# Nanobody variants against an Arthrobacter PRC-barrel domain-containing protein

Target, the PRC-barrel domain-containing protein: MTQRQDIHELQDATAWDSKDHKLGLVGQVHRDKDTGRLAWITVSLGLLETREHFIPLAGARVEGTNVHVAYDHDTIKDSPHIDIEPEMGLSPDDEAKLSRYYGL

Starting nanobody (VHH): QVQLVESGGGLVQAGGSLRLSCAASGSTSGIRAMGWYRQAPGKQRELVAAINRKSGTEYGDFVKGRFTISRGNAKNTVYLQMNSLSVEDTAVYYCAALVYLPNGKSYMYWGQGTQVTVSS

Predicted structure:
């Protein structure tokens, strides 16, 4: 058990929604460009599916290889589609779009 | 690059069984999940079954307990046991592998497909 959370530990973790239903595996982890804190994860809602959804880490709880997010499955399923390059990170416009959707 | 080779398709009578196999080769360390899609003439490709590295499974709704996906640990191989087949199961079955790329995106590799034909 590590005493810190880093990007490597969250990648491939299992994500669970706010009702403790299984969402899928974490794909990407993104930092807030202004604060540098870990702010977003992506998940694929199916095991064999390339589309991923962004989910805020605000209110999330990390336990070992599990992350419990503060939003339910339907909210995540309906979230905006964002297509980004990992090297470029999440653009301010895309982050604003996601923040508006999730009420942040 | 990942290459996928399917086998086990063919002709079977309704009520019968088939077992499909798919072996992955090449740069297989990045594979997060493998499984099967199918496509019948005039229909969209649909998920049949998927299995991840931790042996978690997912099935299409039409499967209704008739098919079982399993994983062979040593060879990056997956199997699809198909029981109680009906004419509605006639399709080309495609093996698929989901790979996590360094750029943070997922990419799907596809096999060439194997025909399953169920006769009445």
């Amino acid at each position: 058990m590590t005493q810190r959370q880093d990007i490597h530990e969250l990648q491939d973790a299992t994500a669970w929604d706010s009702k403790d239903h299984k969402l899928g595996l974490v794909g990407q982890v993104h930092r807030d460009k202004d604060t540098g804190r870990l702010a977003w994860i992506t998940v694929s809602l199916g095991l064999l599916e390339t589309r991923e959804h962004f989910i805020p880490l605000a209110g999330a709880r990390v336990e070992g290889t599990n992350v419990h997010v503060a939003y339910d499955h339907d909210t995540i399923k309906d979230s905006p589609h964002i297509d980004i390059e990992p090297e470029m990170g999440l653009s301010p416009d895309d982050e604003a779009k996601l923040s508006r959707y999730y009420g942040l | 690059q990942v290459q996928l080779v399917e086998s086990g398709g063919g002709l079977v009578q309704a009520g019968g069984s088939l077992r499909l196999s798919c072996a992955a080769s090449g740069s297989t360390s990045g594979i997060r999940a493998m499984g099967w899609y199918r496509q019948a003439p005039g229909k969209q490709r649909e998920l049949v079954a998927a299995i991840n590295r931790k042996s978690g499974t997912e099935y299409g709704d039409f499967v209704k307990g008739r098919f079982t996906i399993s994983r062979g640990n040593a060879k990056n191989t997956v199997y699809l046991q198909m029981n109680s087949l009906s004419v509605e199961d006639t399709a080309v079955y495609y093996c698929a592998a989901l790979v996590y790329l360094p750029n943070g995106k997922s990419y799907m590799y596809w096999g060439q497909g194997t025909q399953v034909t169920v006769s009445s």

Numbering is sequential along each chain and follows no antibody scheme. All structures and outcomes are computed predictions, with no measurement of binding.

The site centers on the target loop from Leu47 to Glu52. Binder Tyr37, Leu47, Ala50 and Glu58 surround target Leu47 and Leu48, while Leu98, Ser106 and Met108 of CDR3 meet target Thr50. Binder Tyr100 lies against Gly27 in a target strand, and binder Arg32 and Lys105 form salt bridges with target Asp12 and Glu85, respectively. Each trial is compared with the reference, the best design up to that point.

## 1. Y100R

Y100R, in CDR3, is computed to be favorable and becomes the reference. The tyrosine rests on target Gly27, whereas the arginine only grazes Asp12, Val26 and Gly27. These contacts do not explain the gain, although a positive charge may suit the site's acidic residues.

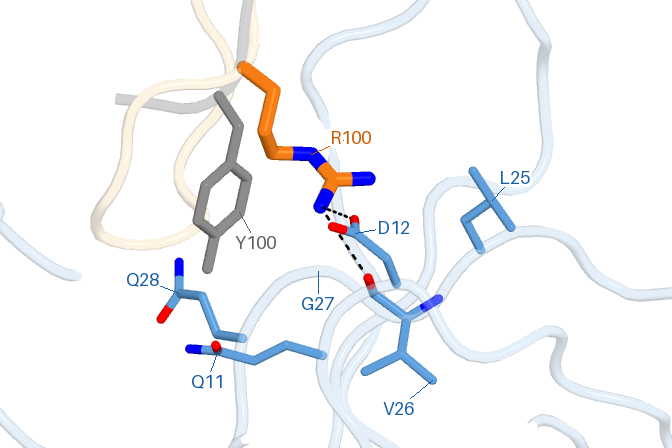
Y100R with target Asp12, Val26 and Gly27, showing the old side chain in gray, the new one in orange and the target residues in blue. Throughout, dashed lines are the polar contacts of just the one model drawn; some don't hold up in repeat predictions, and the text doesn't count them.

## 2. K105T

The calculation is indifferent to K105T in CDR3, and the lysine stays. In the reference it packs against target Pro86, while threonine brushes Gln28 and Pro86. That packing appears to contribute little.

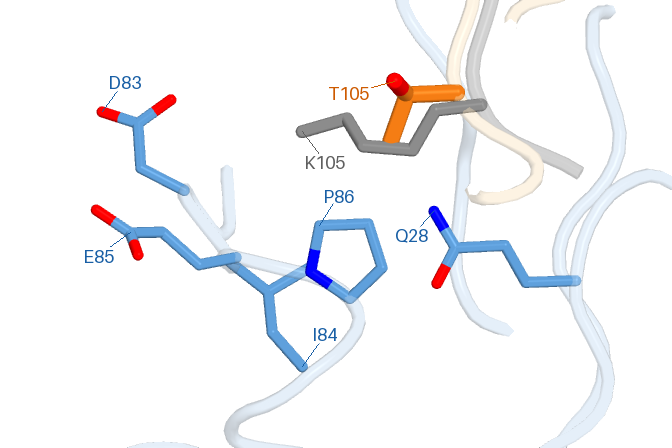
K105T with target Gln28, Glu85 and Pro86.

## 3. S106L

The CDR3 mutation S106L is expected to help and is carried forward. Serine scarcely reaches target Thr50 and Glu52 in the reference, but leucine packs against both, plausibly covering their nonpolar parts.

Binder Arg32 and Lys54 also gain hydrogen bonds to the target backbone at Val26 and Asp12, respectively, and binder Ala33 meets target Leu47. Some packing on target Leu48 and Glu49 is lost.

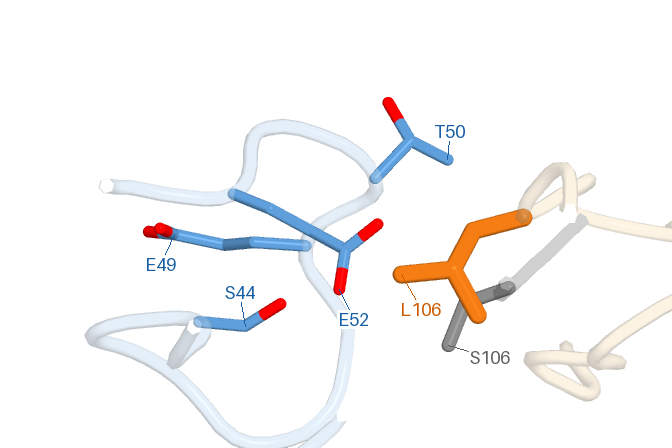
S106L with target Ser44, Thr50 and Glu52.

## 4. L106Y

At the same position, L106Y is disfavored by the calculation, so leucine remains. Tyrosine still lies against target Thr50 and Glu52, but binder Arg32 loses its salt bridge to Asp12 and its hydrogen bond to Val26. Packing on target Leu48 and Glu49 returns. Accommodating the hydroxyl-bearing ring may shift the binder at the expense of Arg32.

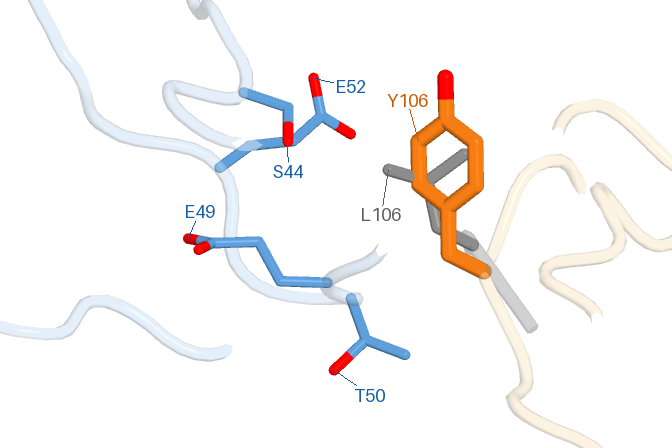
L106Y with target Ser44, Thr50 and Glu52.

## 5. N52R

N52R, in CDR2, is expected to hurt and is set aside. Asparagine sits against target Leu47, whereas arginine contacts Leu25 instead. Binder Ala33 also leaves target Leu47, and binder Arg32 and Lys54 lose their hydrogen bonds to the target backbone. A compact residue probably fits better beside this loop.

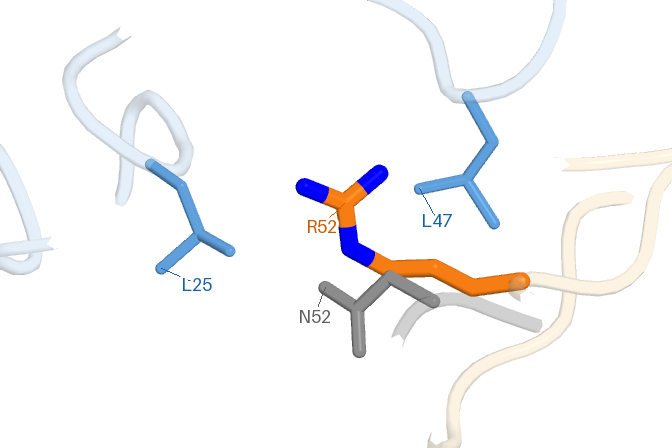
N52R with target Leu25 and Leu47.

## 6. A50D and R53S

Together, the CDR2 mutations A50D and R53S are computed to be unfavorable, and neither is kept. Asp50 retains alanine's contacts with target Leu47 and Leu48, which places a charge against hydrophobic side chains. Ser53 gives up arginine's salt bridge to target Asp12 and only skims Leu25. Binder Tyr37 also loses its hydrogen bond to the target Leu48 backbone. Either mutation could be responsible.

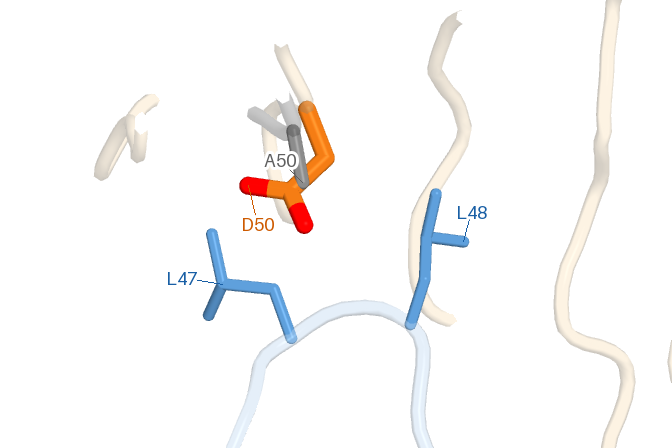
A50D with target Leu47 and Leu48.

## 7. A50F and Y107F

Pairing A50F in CDR2 with Y107F in CDR3 is strongly disfavored by the calculation, and the reference stands. Beforehand, Ala50 nestles against target Leu47 and Leu48, and Tyr107 lightly touches target Thr50. The variant cannot be placed reliably on the target, so its contacts are unknown. Crowding by a ring at position 50 is plausible, but the two mutations are not tested separately.

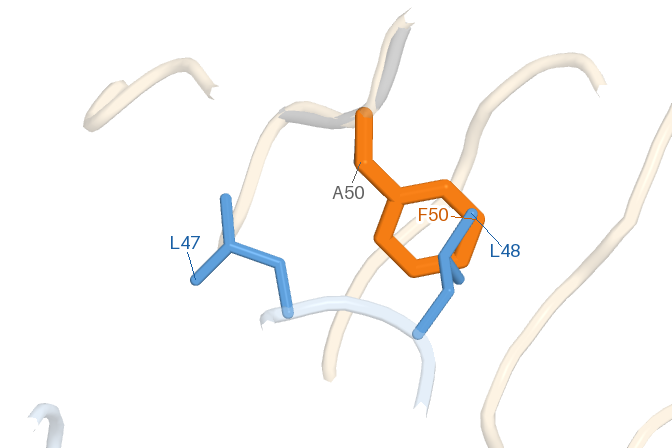
A50F, overlaid on the reference pose, with target Leu47 and Leu48.

## 8. R53F and G56D

R53F and G56D, both in CDR2, are favored by the calculation and enter the reference. Phe53 exchanges arginine's salt bridge to target Asp12 for packing against Asp12 and Leu25. Where Gly56 hardly touches target Leu47, Asp56 forms a salt bridge with target Lys22.

Binder Met108 gains contact with target Thr50, while binder Arg32, Ala33 and Lys54 lose contacts with target Val26, Leu47 and Asp12, respectively. The benefit may come from the aromatic packing, the new charge pair or both.

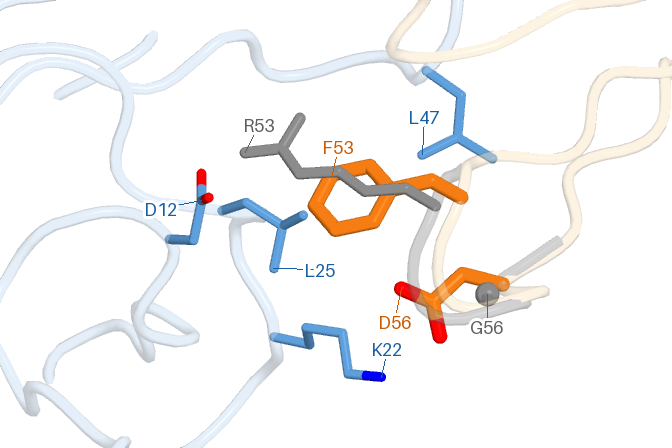
R53F and G56D with target Asp12, Lys22, Leu25 and Leu47.

## 9. I51M and A96L

I51M in CDR2 with A96L in CDR3 is computed to be neutral, and the pair is not adopted. Either residue at position 51 only grazes target Leu47. Leu96 packs against target Leu48, which alanine scarcely reaches, but binder Tyr37 loses its hydrogen bond there. Contact with target Glu49 passes from binder Leu98 to Met108. The gains and losses may cancel.

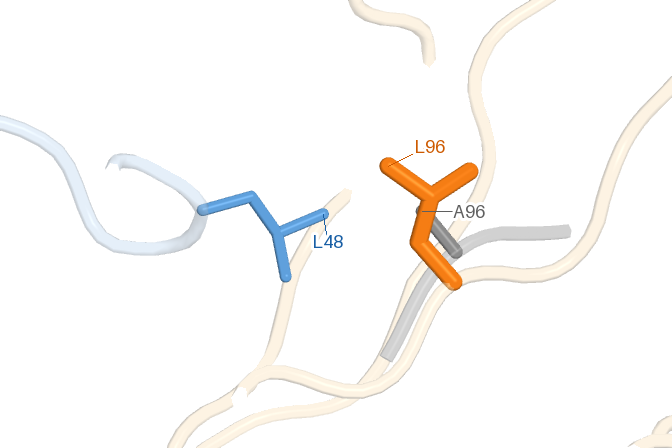
A96L with target Leu48.

## 10. D56F and L106T

Combining D56F in CDR2 with L106T in CDR3 is expected to hurt considerably, and both are dropped. Phe56 lies against target Lys22 but cannot form aspartate's salt bridge. The shorter Thr106 keeps only faint contact with target Thr50 and Glu52.

The reference's salt bridge between binder Arg100 and target Glu52 also disappears, as does Met108's packing on Thr50. Both mutations remove plausible sources of stability, and their shares cannot be separated.

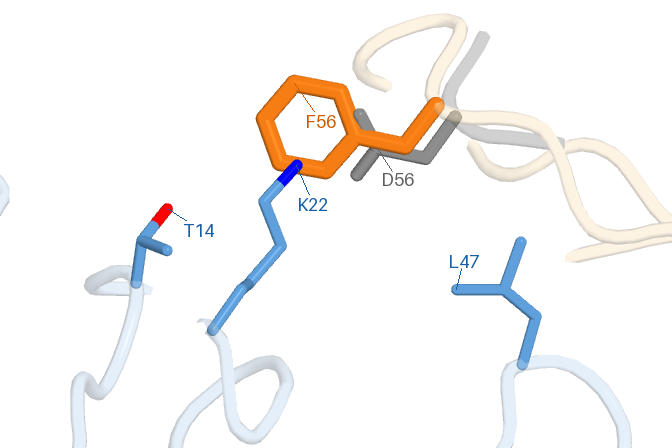
D56F with target Thr14, Lys22 and Leu47.

## 11. R32P

In CDR1, R32P is computed to be unfavorable, so arginine is retained. Its salt bridge to target Asp12 is lost, and proline makes no lasting target contact. Binder Leu47 gains packing on target Leu48, while binder Leu98 loses Glu49. The missing charge pair is a likely cause, though proline may also constrain the loop.

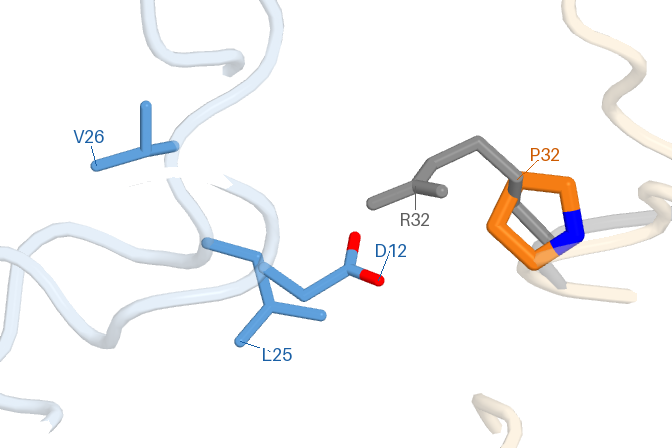
R32P with target Asp12, Leu25 and Val26.

## 12. L98F

The calculation strongly disfavors L98F in CDR3, leaving the reference unchanged. Leucine and phenylalanine both pack against target Glu49 and Thr50, so the contacts do not account for the large penalty. The broad, rigid ring may fit this space poorly.

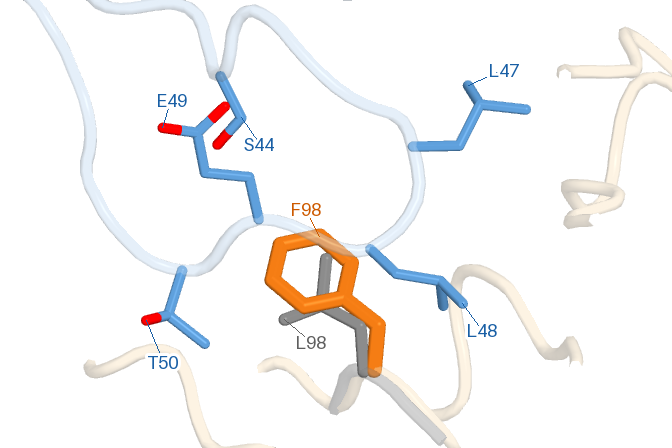
L98F with target Leu48, Glu49 and Thr50.

## 13. M108Y

M108Y, also in CDR3, is computed to be highly unfavorable and is not kept. Tyrosine preserves methionine's packing on target Leu48 and Thr50 and even adds a hydrogen bond to the Leu48 backbone. The contacts thus leave the result unexplained. Flexible methionine may follow the loop's shape better than a ring can.

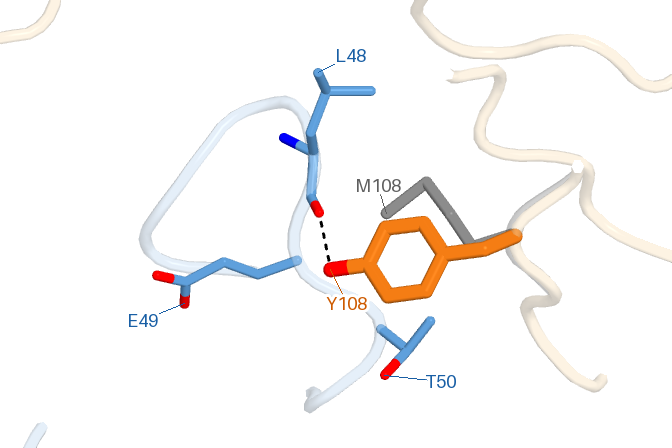
M108Y with target Leu48, Glu49 and Thr50.

## 14. N103D

Little change is expected from N103D in CDR3, and asparagine stays. It skims target Glu85, Pro86 and Glu87, while aspartate skims only Pro86, and binder Met108 loses contact with target Thr50. Position 103 seems peripheral enough to tolerate a negative charge near the glutamates.

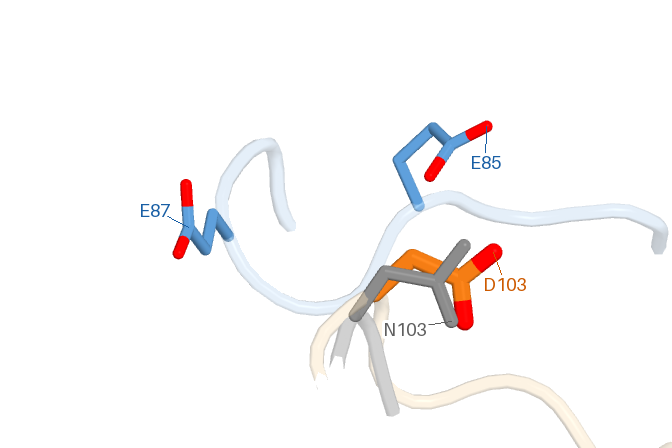
N103D with target Glu85 and Glu87.

## 15. L106F

The CDR3 mutation L106F is neither favored nor disfavored, so the reference keeps leucine. In place of leucine's packing on target Thr50 and Glu52, phenylalanine contacts Leu25, Gly27, Ser44 and Glu52, and its backbone hydrogen-bonds to Glu52. Among other shifts, binder Lys54 gains a hydrogen bond to target Thr14, while binder Arg100 loses both Gly27 and its salt bridge to Glu52.

These changes may offset one another. Since a ring is tolerated here, the L106Y penalty may reflect the hydroxyl more than size, although the two trials use different references.

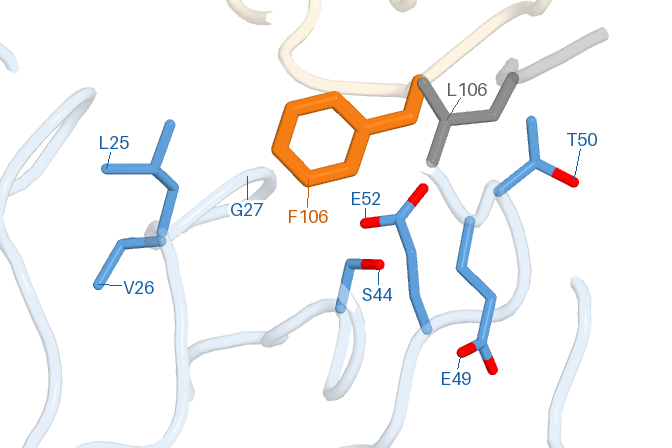
L106F with target Leu25, Gly27, Ser44 and Glu52.

## 16. R32H and K105N

R32H in CDR1 with K105N in CDR3 is expected to hurt, and neither is adopted. The salt bridges from Arg32 to target Asp12 and from Lys105 to target Glu85 both vanish. His32 finds no stable partner, and Asn105 merely brushes target Gln28, Ile84 and Pro86. Extra packing around target Leu48 does not compensate. The R32P and K105T results suggest that position 32 matters more, but this trial does not isolate it.

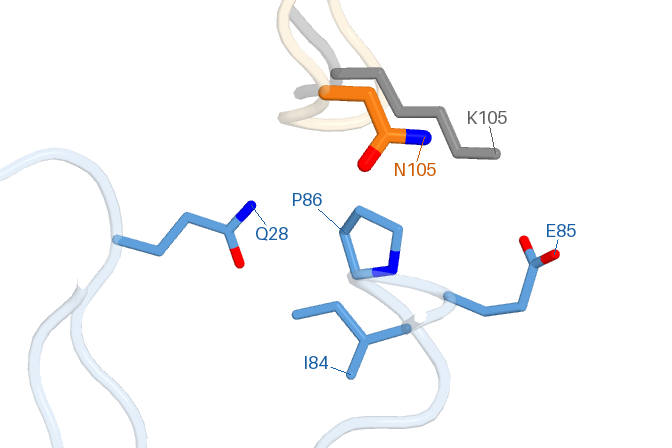
K105N with target Gln28, Ile84, Glu85 and Pro86.

## Final design and target preferences

The best design is that of trial 8, carrying R53F, G56D, Y100R and S106L. It is computed to be far more favorable than the start, and its interface is predicted with confidence.

Final nanobody: QVQLVESGGGLVQAGGSLRLSCAASGSTSGIRAMGWYRQAPGKQRELVAAINFKSDTEYGDFVKGRFTISRGNAKNTVYLQMNSLSVEDTAVYYCAALVRLPNGKLYMYWGQGTQVTVSS

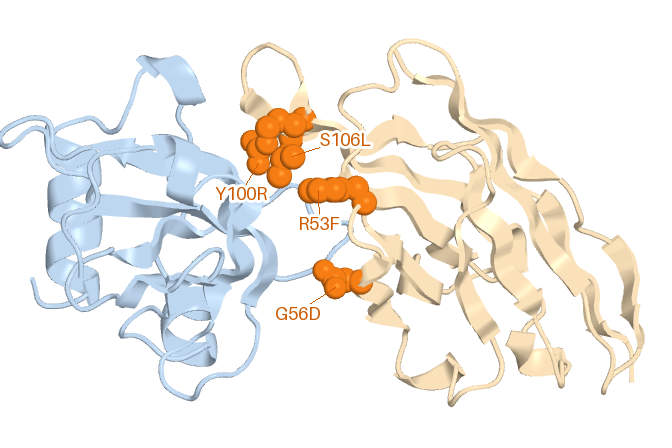
The final complex, with the target in pale blue, the binder in pale orange and side chains that differ from the start as orange spheres.

The predictions favor a close, largely nonpolar fit around the target loop. Binder Ala50 and Asn52 provide compact side chains against target Leu47, while binder Tyr37 and Glu58 hydrogen-bond to the loop's backbone. Around target Thr50, the preferred binder residues are Leu98, Met108 and a hydrophobic side chain at 106, either leucine or phenylalanine.

Beyond this core, they favor complementary charges: binder Arg32 with target Asp12, Arg100 with target Glu52, and Asp56 with target Lys22. The benefit of Asp56 is seen only together with Phe53, which covers target Asp12 and Leu25. Binder positions 103 and 105 appear more permissive.

The calculations argue against removing Arg32 and against placing arginine at 52, phenylalanine at 98, or tyrosine at 106 or 108. Charge or bulk at 50 also looks unfavorable, though that evidence comes only from paired mutations.